# Side-chain replacements in a minibinder against a TyrR-like helix-turn-helix protein

The target is the TyrR-like helix-turn-helix domain-containing protein of *Dethiosulfatibacter aminovorans* DSM 17477.

Target sequence: MKNNRIYNRAKKPIEEIETLIDYLMNPVFEISGDVTVDMAVNIFKEDCNTIIVNKNNFGKIRIIDRDILFDLLLKDVGKDKNIFDYGSEDFCLLENLDNISDIQSRYILVRNLEFKVTGVFKRTYINRLSDKFDHLNEKKIMNIVKNKLNDDTPDIIVNKVIPIKQAKEKVERELITMVMKEVKSTYKAARILDVSQPTIARKAKRYNDELLDLI

Starting binder sequence: MTEERKKELKDLYDEFRDIFLNFGVDIDDEMDKFFDEMLDYLYDNGPDSDDFSKFMKKLFKRFKKILKKIK

Predicted structure:
Amino acid sequence: MKNNRIYNRAKKPIEEIETLIDYLMNPVFEISGDVTVDMAVNIFKEDCNTIIVNKNNFGKIRIIDRDILFDLLLKDVGKDKNIFDYGSEDFCLLENLDNISDIQSRYILVRNLEFKVTGVFKRTYINRLSDKFDHLNEKKIMNIVKNKLNDDTPDIIVNKVIPIKQAKEKVERELITMVMKEVKSTYKAARILDVSQPTIARKAKRYNDELLDLI
Amino acid sequence: MTEERKKELKDLYDEFRDIFLNFGVDIDDEMDKFFDEMLDYLYDNGPDSDDFSKFMKKLFKRFKKILKKIK
């Protein structure tokens, strides 16, 4: 699958490359054990851009995206069938790669310091970034991707004691405002912030209305 | 039999995805809705349902609508 956002923004500077990387990183649903077709359908109904990372009891990993689920449903695979054997083994770990040209696998897995999969890219998206940003060194693009995805340090710092309710609202307002400026879609914002879409829609509207009132 | 329907759905899915990737961010939500409709249909009915022709007509209508939006 290709993402149209790349074509509209491909000639932007490096800072925008990092923003495009955020758009292109698929959210991960990592799950151990048996996953049925029915469970997968429910996961994809929450966010159709989700990528399931399914581990079996031996630690073997299979990747299921919406293209794979679509093919399963076309084949009329039963709703109670385990999806593991239909998942793709065609992945590599970002930490093991030096250059974009070394990517041979369909999926690139990003793991945090605890070795949990926190993000998945499709090779076609990364190759297209290299093609669209004229003469950028592939190693430089790869370093930007690695640095962006390895930043799991919270940017939130508490410098003084304030009421908990007030602190929660300040953090929430900043996060929702920031992500909505970037993605302009409550479905994508909900995915990024790990909150339901109706919740994001209500809060984004409230915070925007409050901002307009302060002027 | 089902191979013909599979091919028809897959060709439409691939064509829509290619157009989406070539023509702009503004149809990103339309791709998600397109997939959701296909998912709902296939999950509830299977590819051999009697309603296949009606479903394909709906998808072609949506596809034409999106083509008119692209500049």
């Amino acid at each position: 699958m290709k993402n149209n956002r790349i074509y509209n923004r491909a000639k932007k500077p490096i800072e925008e490359i990092e923003t495009l990387i955020d758009y292109l990183m698929n959210p991960v649903f990592e799950i151990s054990g048996d996953v049925t077709v029915d469970m997968a359908v429910n996961i994809f109904k929450e966010d159709c851009n989700t990528i399931i990372v399914n581990k079996n009891n031996f630690g073997k990993i299979r990747i299921i995206d919406r293209d794979i689920l679509f093919d399963l449903l076309l084949k009329d695979v039963g709703k109670d069938k385990n999806i593991f054997d239909y998942g793709s083994e065609d992945f590599c770990l970002l930490e093991n790669l030096d250059n974009i040209s070394d990517i041979q696998s369909r999926y690139i897995l990003v793991r945090n310091l605890e070795f949990k999969v926190t993000g998945v890219f499709k090779r076609t998206y990364i190759n297209r970034l290299s093609d669209k940003f004229d003469h950028l060194n592939e190693k430089k693009i790869m370093n930007i991707v690695k640095n962006k995805l390895n930043d799991d340090t919270p940017d939130i710092i508490v410098n003084k004691v304030i009421p908990i309710k007030q602190a929660k609202e300040k953090v929430e307002r900043e996060l929702i405002t920031m992500v909505m400026k970037e993605v302009k879609s409550t479905y994508k914002a909900a995915r990024i912030l790990d909150v339901s879409q109706p919740t994001i829609a209500r809060k984004a509207k409230r915070y925007n209305d409050e901002l307009l009132d302060l002027i | 039999m089902t191979e013909e329907r599979k091919k028809e759905l897959k060709d439409l899915y691939d064509e829509f995805r290619d157009i989406f990737l070539n023509f702009g961010v503004d149809i990103d939500d339309e791709m998600d809705k397109f997939f959701d409709e296909m998912l709902d249909y296939l999950y509830d009915n299977g590819p051999d349902s009697d309603d296949f022709s009606k479903f394909m007509k709906k998808l072609f209508k949506r596809f034409k609508k999106i083509l008119k939006k692209i500049k």

Every structure and binding outcome described here is a computational prediction, with none measured by experiment.

(1) The first mutant changes binder tyrosine 13 to glutamate and leucine 42 to phenylalanine. The tyrosine, in helix 1, hydrogen-bonds to target Asp67 and touches Phe70; the leucine, in helix 2, meets target Phe70, Leu73 and Leu74. This mutant scores below the starting design, which remains the incumbent. It has no reliably modelled pose. Glutamate may repel target Asp67, but the two effects cannot be separated.

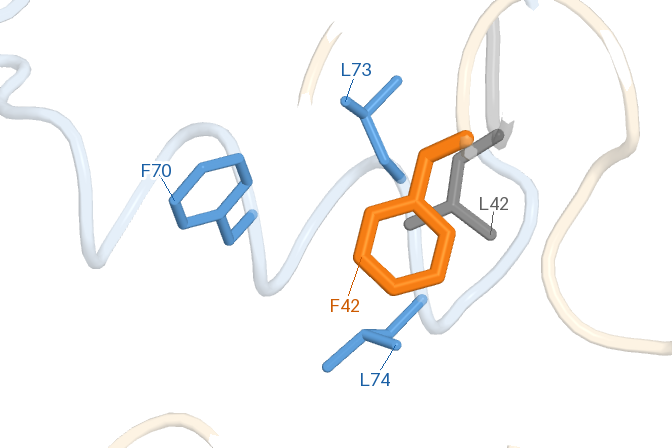
Leucine 42 to phenylalanine, with the old side chain gray, the new one orange, and target Phe70, Leu73 and Leu74 blue. Throughout, dashed lines are the polar contacts of just the one model drawn; some don't hold up in repeat predictions, and the text doesn't count them.

(2) Binder arginine 17 changes to methionine and tyrosine 43 to lysine. The arginine grazes target Asp67, while the tyrosine, in helix 2, hydrogen-bonds to target Asp38 and lies against Val41 and Lys79. The result is a poorer predicted binder. Its placement is uncertain, although losing the ring and adding positive charge near target Lys79 could both be costly.

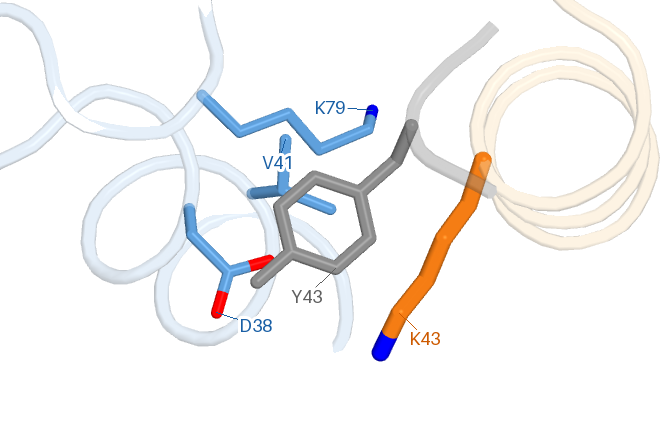
Tyrosine 43 to lysine, beside target Asp38, Val41 and Lys79.

(3) In a binder loop, valine 25 to leucine lengthens a side chain that touches target Arg5. The mutant scores about level with the incumbent and is not retained. Leucine meets target Leu20 instead, apparently an exchange of little consequence.

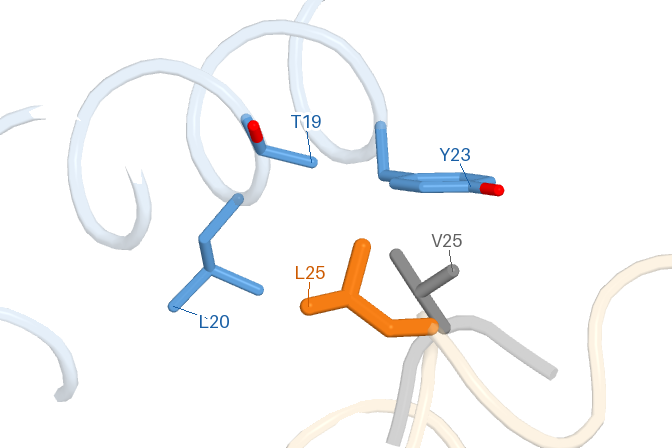
Valine 25 to leucine near target Thr19, Leu20 and Tyr23, with the old binder overlaid on the new pose.

(4) Binder helix 1 receives two replacements, lysine 10 to arginine and arginine 17 to glutamate. The lysine only brushes target Phe70 and Asp71, and the arginine target Asp67. Scoring above the incumbent, the mutant takes its place. In a shifted pose, binder Arg10 forms salt bridges with target Asp67 and Asp71 and rests against Phe70. Binder Glu17 pairs with target Arg66, which gives up its bridge to binder Asp32, and binder Asp18 and Leu21 gain target Arg128 and Tyr125, respectively. Better charge matching probably helps, though neither replacement can be credited alone.

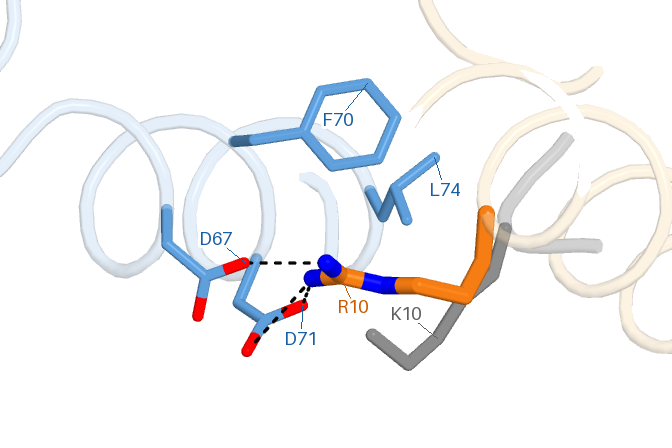
Lysine 10 to arginine, with target Asp67, Phe70, Asp71 and Leu74.

(5) Methionine 38 to isoleucine alters a binder residue in helix 2 that leans on target Phe70. This is a better predicted binder and becomes the incumbent. Isoleucine keeps that contact as the pose adjusts: binder Leu9 moves from target Leu74 to Phe70, binder Leu39 reaches target Phe44, and binder Asp28 hydrogen-bonds to target Asn49. The shorter, less flexible side chain may let the helices settle more snugly around the target's ring.

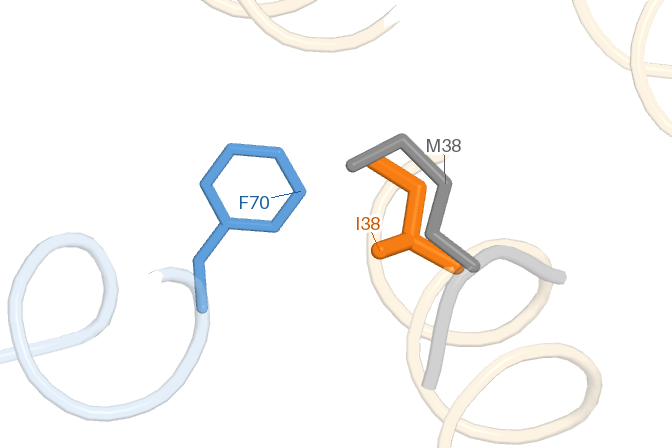
Methionine 38 to isoleucine, next to target Phe70.

(6) Binder isoleucine 27, a loop residue without lasting target contact, changes to valine. Predicted binding is essentially unchanged, and the incumbent stays. Valine also lacks a steady partner, which probably explains the tolerance, even though binder Leu21 loses touch with target Leu24.

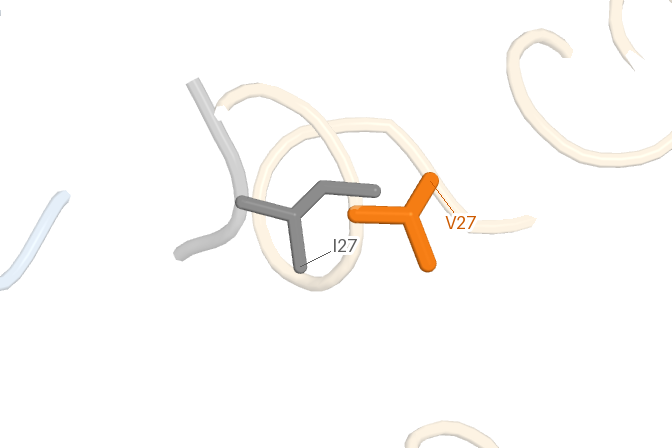
Isoleucine 27 to valine, with no target residue near enough to draw.

(7) This mutant combines binder tyrosine 13 to histidine with leucine 42 to valine. The tyrosine now lies against target Arg66 and Phe70, the leucine against target Phe70, Leu73 and Leu74. It scores far below the incumbent, and no dependable pose emerges. Both side chains shrink, so together they may cover the hydrophobic surface around target Phe70 less well.

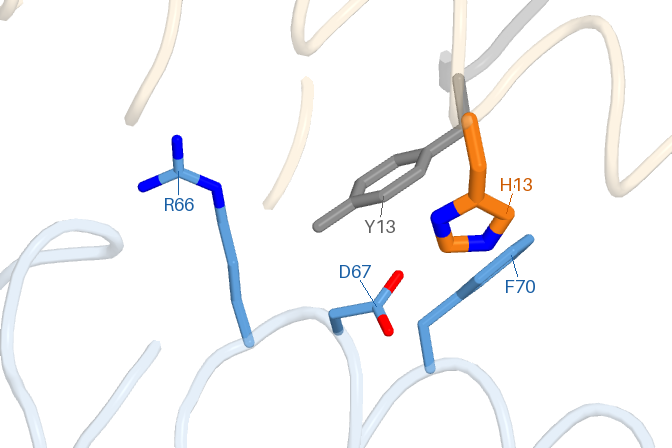
Tyrosine 13 to histidine near target Arg66, Asp67 and Phe70, with the mutant overlaid on the earlier pose.

(8) Binder aspartate 28 changes to threonine and leucine 42 to phenylalanine. The aspartate, in helix 2, hydrogen-bonds to target Asn49, and the leucine spans target Phe70, Leu73 and Leu74. A much poorer predicted binder results. The pose moves, threonine trades the hydrogen bond for contact with target Tyr23, and phenylalanine keeps target Phe70 and Leu73 but misses Leu74. The ring may fit this patch badly, but either replacement could be responsible.

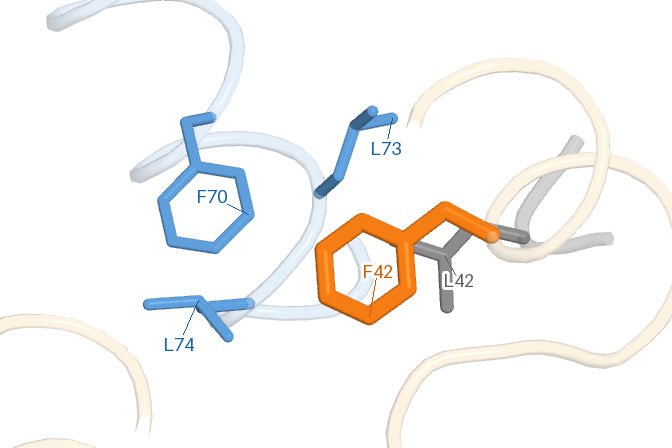
Leucine 42 to phenylalanine, beside target Phe70, Leu73 and Leu74.

(9) Aspartate 28 to tyrosine is made alone, at the binder position that hydrogen-bonds to target Asn49. The mutant scores below the incumbent. Tyrosine leaves that bond and lies against target Tyr23, and in the altered pose binder Leu9 loses target Phe70 and binder Met31 loses target Arg66. A small polar residue appears to suit this site better than a bulky ring that draws the binder into a different position.

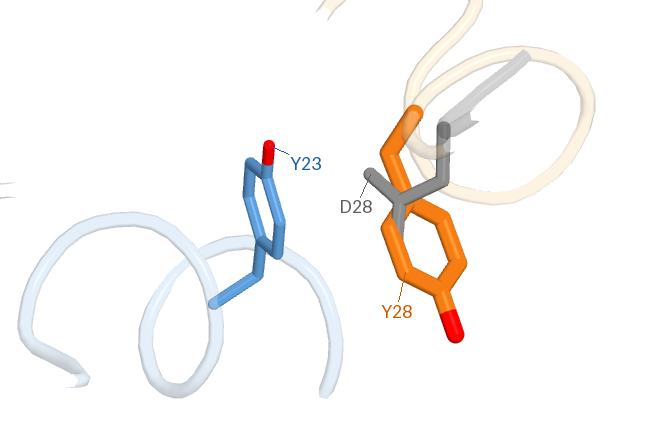
Aspartate 28 to tyrosine near target Tyr23, with the old binder superposed on the new pose.

(10) The binder replacements are phenylalanine 23 to serine in helix 1 and aspartate 32 to glutamine in helix 2. The phenylalanine skims target Ile14; the aspartate hydrogen-bonds to the backbone of target Cys48 but sits near the likewise negative Asp47. The mutant scores far above the incumbent and succeeds it. With the binder repositioned, glutamine hydrogen-bonds to the backbone of target Phe44, Lys45 and Cys48, while serine hardly reaches target Tyr23. A neutral amide plausibly relieves repulsion and supplies hydrogen-bond donors that aspartate lacks, although its contribution is not isolated from the serine's.

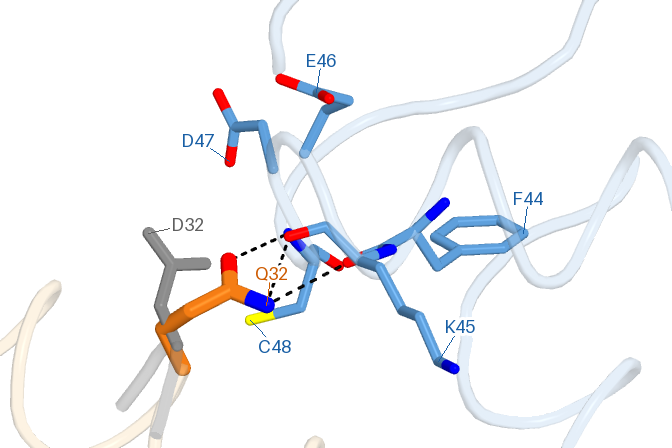
Aspartate 32 to glutamine, with target Phe44 through Cys48.

(11) Binder phenylalanine 20 to methionine accompanies aspartate 28 to tyrosine. The phenylalanine, in helix 1, rests against target Tyr23, and the aspartate bonds to target Asn49. Together they make a far poorer predicted binder. Methionine meets target Leu24, tyrosine engages target Tyr23 and Asn49, and the shifted binder's Glu17 leaves target Arg66 for Lys122. A bond to target Asn49 thus seems insufficient when the wider interface rearranges.

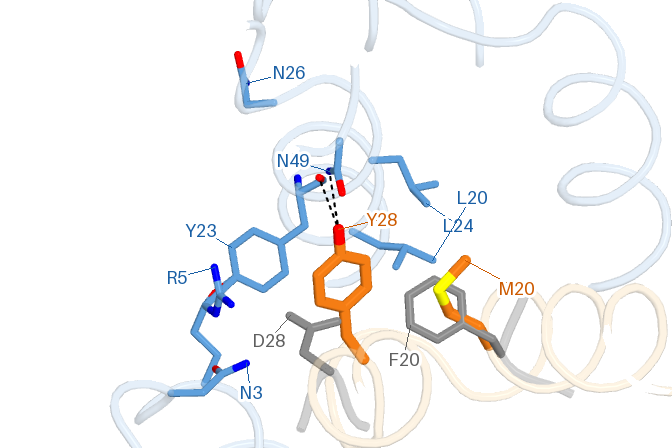
Phenylalanine 20 to methionine and aspartate 28 to tyrosine near target Tyr23, Leu24 and Asn49, with the old binder overlaid on the new pose.

(12) Binder asparagine 22 changes to aspartate and aspartate 28 to tyrosine. The original residues hydrogen-bond to target Arg128 and Asn49, respectively. This mutant scores far below the incumbent. The new aspartate pairs with target Lys132, the tyrosine engages target Tyr23 and Asp47, and binder Arg10 comes off target Phe70 as the pose changes. The tyrosine, unfavorable alone in an earlier incumbent, probably contributes to the loss.

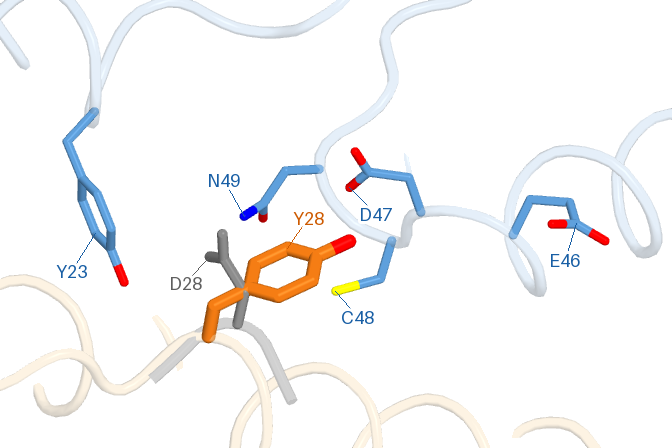
Aspartate 28 to tyrosine, with target Tyr23 and Glu46 through Asn49.

(13) Binder tyrosine 43 to glutamine is the sole replacement. The tyrosine touches target Asp38, Val41, Leu73 and Lys79, hydrogen-bonding to Asp38 and, through its backbone, to Lys79. The mutant is a poorer predicted binder. Glutamine retains only target Val41, and a new salt bridge between binder Asp40 and target Lys45 does not compensate. The site seems to favor a broad ring with a polar tip.

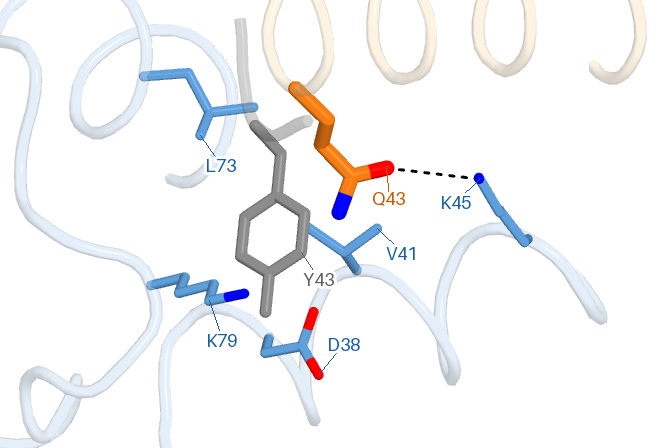
Tyrosine 43 to glutamine, among target Asp38, Val41, Lys45, Leu73 and Lys79.

(14) Aspartate 28 to tyrosine and tyrosine 43 to glutamine are combined, altering the binder's partners for target Asn49 and for the site around target Asp38 and Val41. The pair scores below the incumbent. The new tyrosine meets target Tyr23, while glutamine hydrogen-bonds to target Asp38 and Lys45 but misses Leu73 and Lys79. These polar bonds apparently cannot offset two replacements that each fare poorly alone.

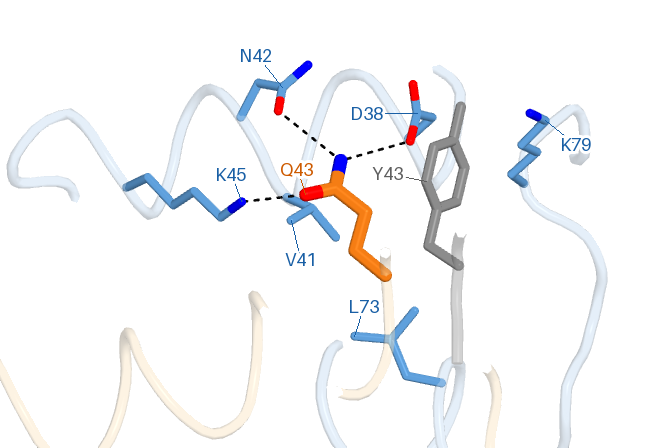
Tyrosine 43 to glutamine, with target residues including Asp38, Val41 and Lys45.

(15) Binder valine 25, now in faint contact with target Tyr23, changes to phenylalanine, and tyrosine 43, lodged among target Asp38, Val41, Leu73 and Lys79, to glutamine. The outcome is a poorer predicted binder. In a displaced pose, phenylalanine reaches target Tyr125 and glutamine holds only target Val41. Loss of the tyrosine is the likelier cause, given mutant 13.

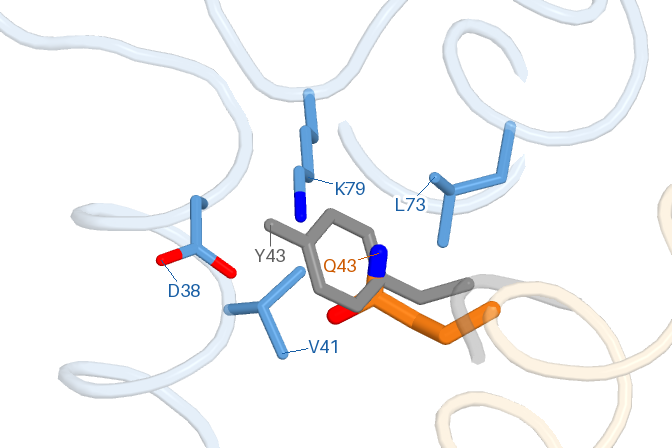
Tyrosine 43 to glutamine, beside target Asp38, Val41, Leu73 and Lys79.

(16) Binder helix 2 takes phenylalanine 35 to glycine and leucine 42 to isoleucine. The phenylalanine contacts target Phe44, Cys48 and Arg66, the leucine target Phe70, Leu73 and Leu74. The mutant scores far below the incumbent and cannot be placed with confidence. Glycine removes a large hydrophobic contact and tends to destabilize helices, which could explain the fall, though isoleucine's different branching may also matter.

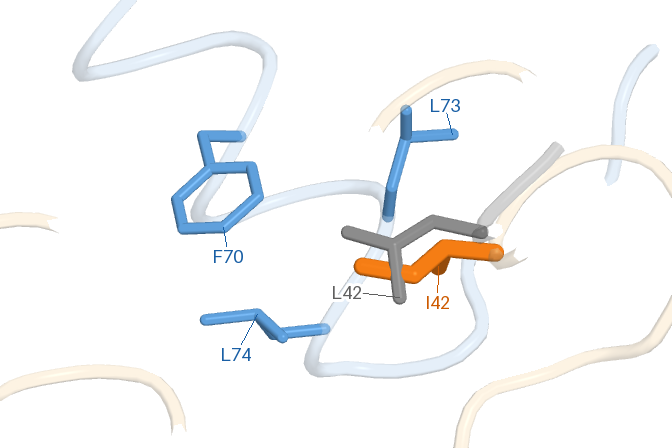
Leucine 42 to isoleucine, with target Phe70, Leu73 and Leu74.

(17) Binder leucine 21 to phenylalanine is paired with tyrosine 43 to glutamine. The leucine, in helix 1, touches target Tyr125 and Arg128, and the tyrosine occupies the site by target Asp38. This combination scores below the incumbent. As the pose shifts, phenylalanine adds target Leu24 and Leu129, but glutamine lacks target Asp38 and Leu73, and binder Leu9 and Arg10 leave target Phe70. The added contacts seemingly fail to repay these losses.

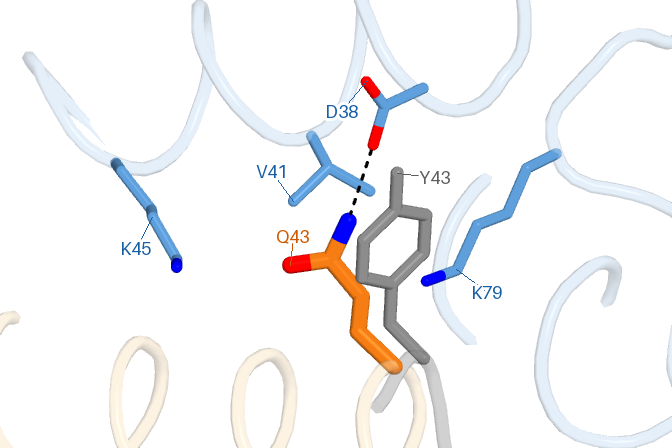
Tyrosine 43 to glutamine near target Asp38, Val41, Lys45 and Lys79, with the old binder superposed on the new pose.

(18) Valine 25 to phenylalanine is made alone, at the binder loop position that brushes target Tyr23. The mutant is a comparable predicted binder, so the incumbent is kept. The ring contacts target Tyr23, Leu24 and Tyr125, but the pose moves and binder Phe20 no longer rests against target Tyr23. Gain and loss may roughly cancel.

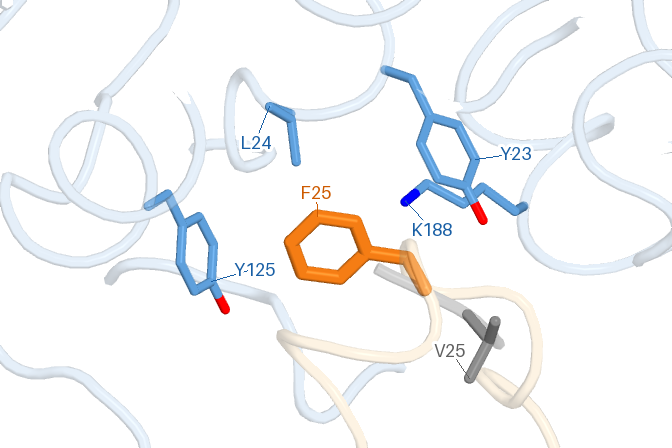
Valine 25 to phenylalanine, with target Tyr23, Leu24, Tyr125 and Lys188.

The best design overall is mutant 10, which scores far above the starting design and has a confidently predicted interface. It carries lysine 10 to arginine, arginine 17 to glutamate, phenylalanine 23 to serine, aspartate 32 to glutamine and methionine 38 to isoleucine.

Final binder sequence: MTEERKKELRDLYDEFEDIFLNSGVDIDDEMQKFFDEILDYLYDNGPDSDDFSKFMKKLFKRFKKILKKIK

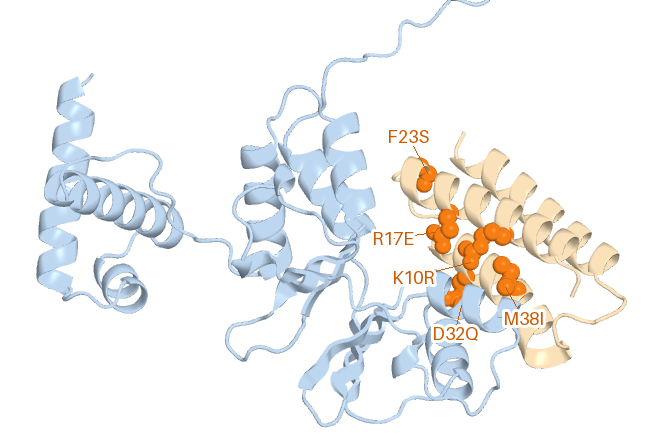
The whole final complex, with the target pale blue, the binder pale orange and side chains that differ from the start as orange spheres.

The predictions favor a binder that covers target Phe70, Leu73 and Leu74 with well-fitted hydrophobic and aromatic side chains, here binder Leu9, Tyr13, Ile38 and Leu42. Nearby, binder Tyr43 offers target Asp38 and Val41 a hydroxyl-tipped ring that glutamine does not match. Binder Phe35 supplies aromatic contact with target Phe44 and Cys48, and binder Phe20 with target Tyr23. Among these positions, only 38 and 43 are tested by single replacements.

Around this core, the predictions favor complementary polar groups: arginine at binder position 10 facing target Asp67 and Asp71, glutamate at 17 facing target Arg66, a neutral amide at 32 against the backbone near target Asp47, and aspartate at 28 beside target Asn49.

They disfavor tyrosine at binder position 28 and loss of the ring at 43. Every mutant that alters binder Tyr13, Phe20, Phe35 or Leu42 is also a poorer predicted binder, although each carries a second replacement. Binder loop positions 25 and 27 tolerate the hydrophobic replacements tried singly, but even added contacts at 25 bring no predicted gain.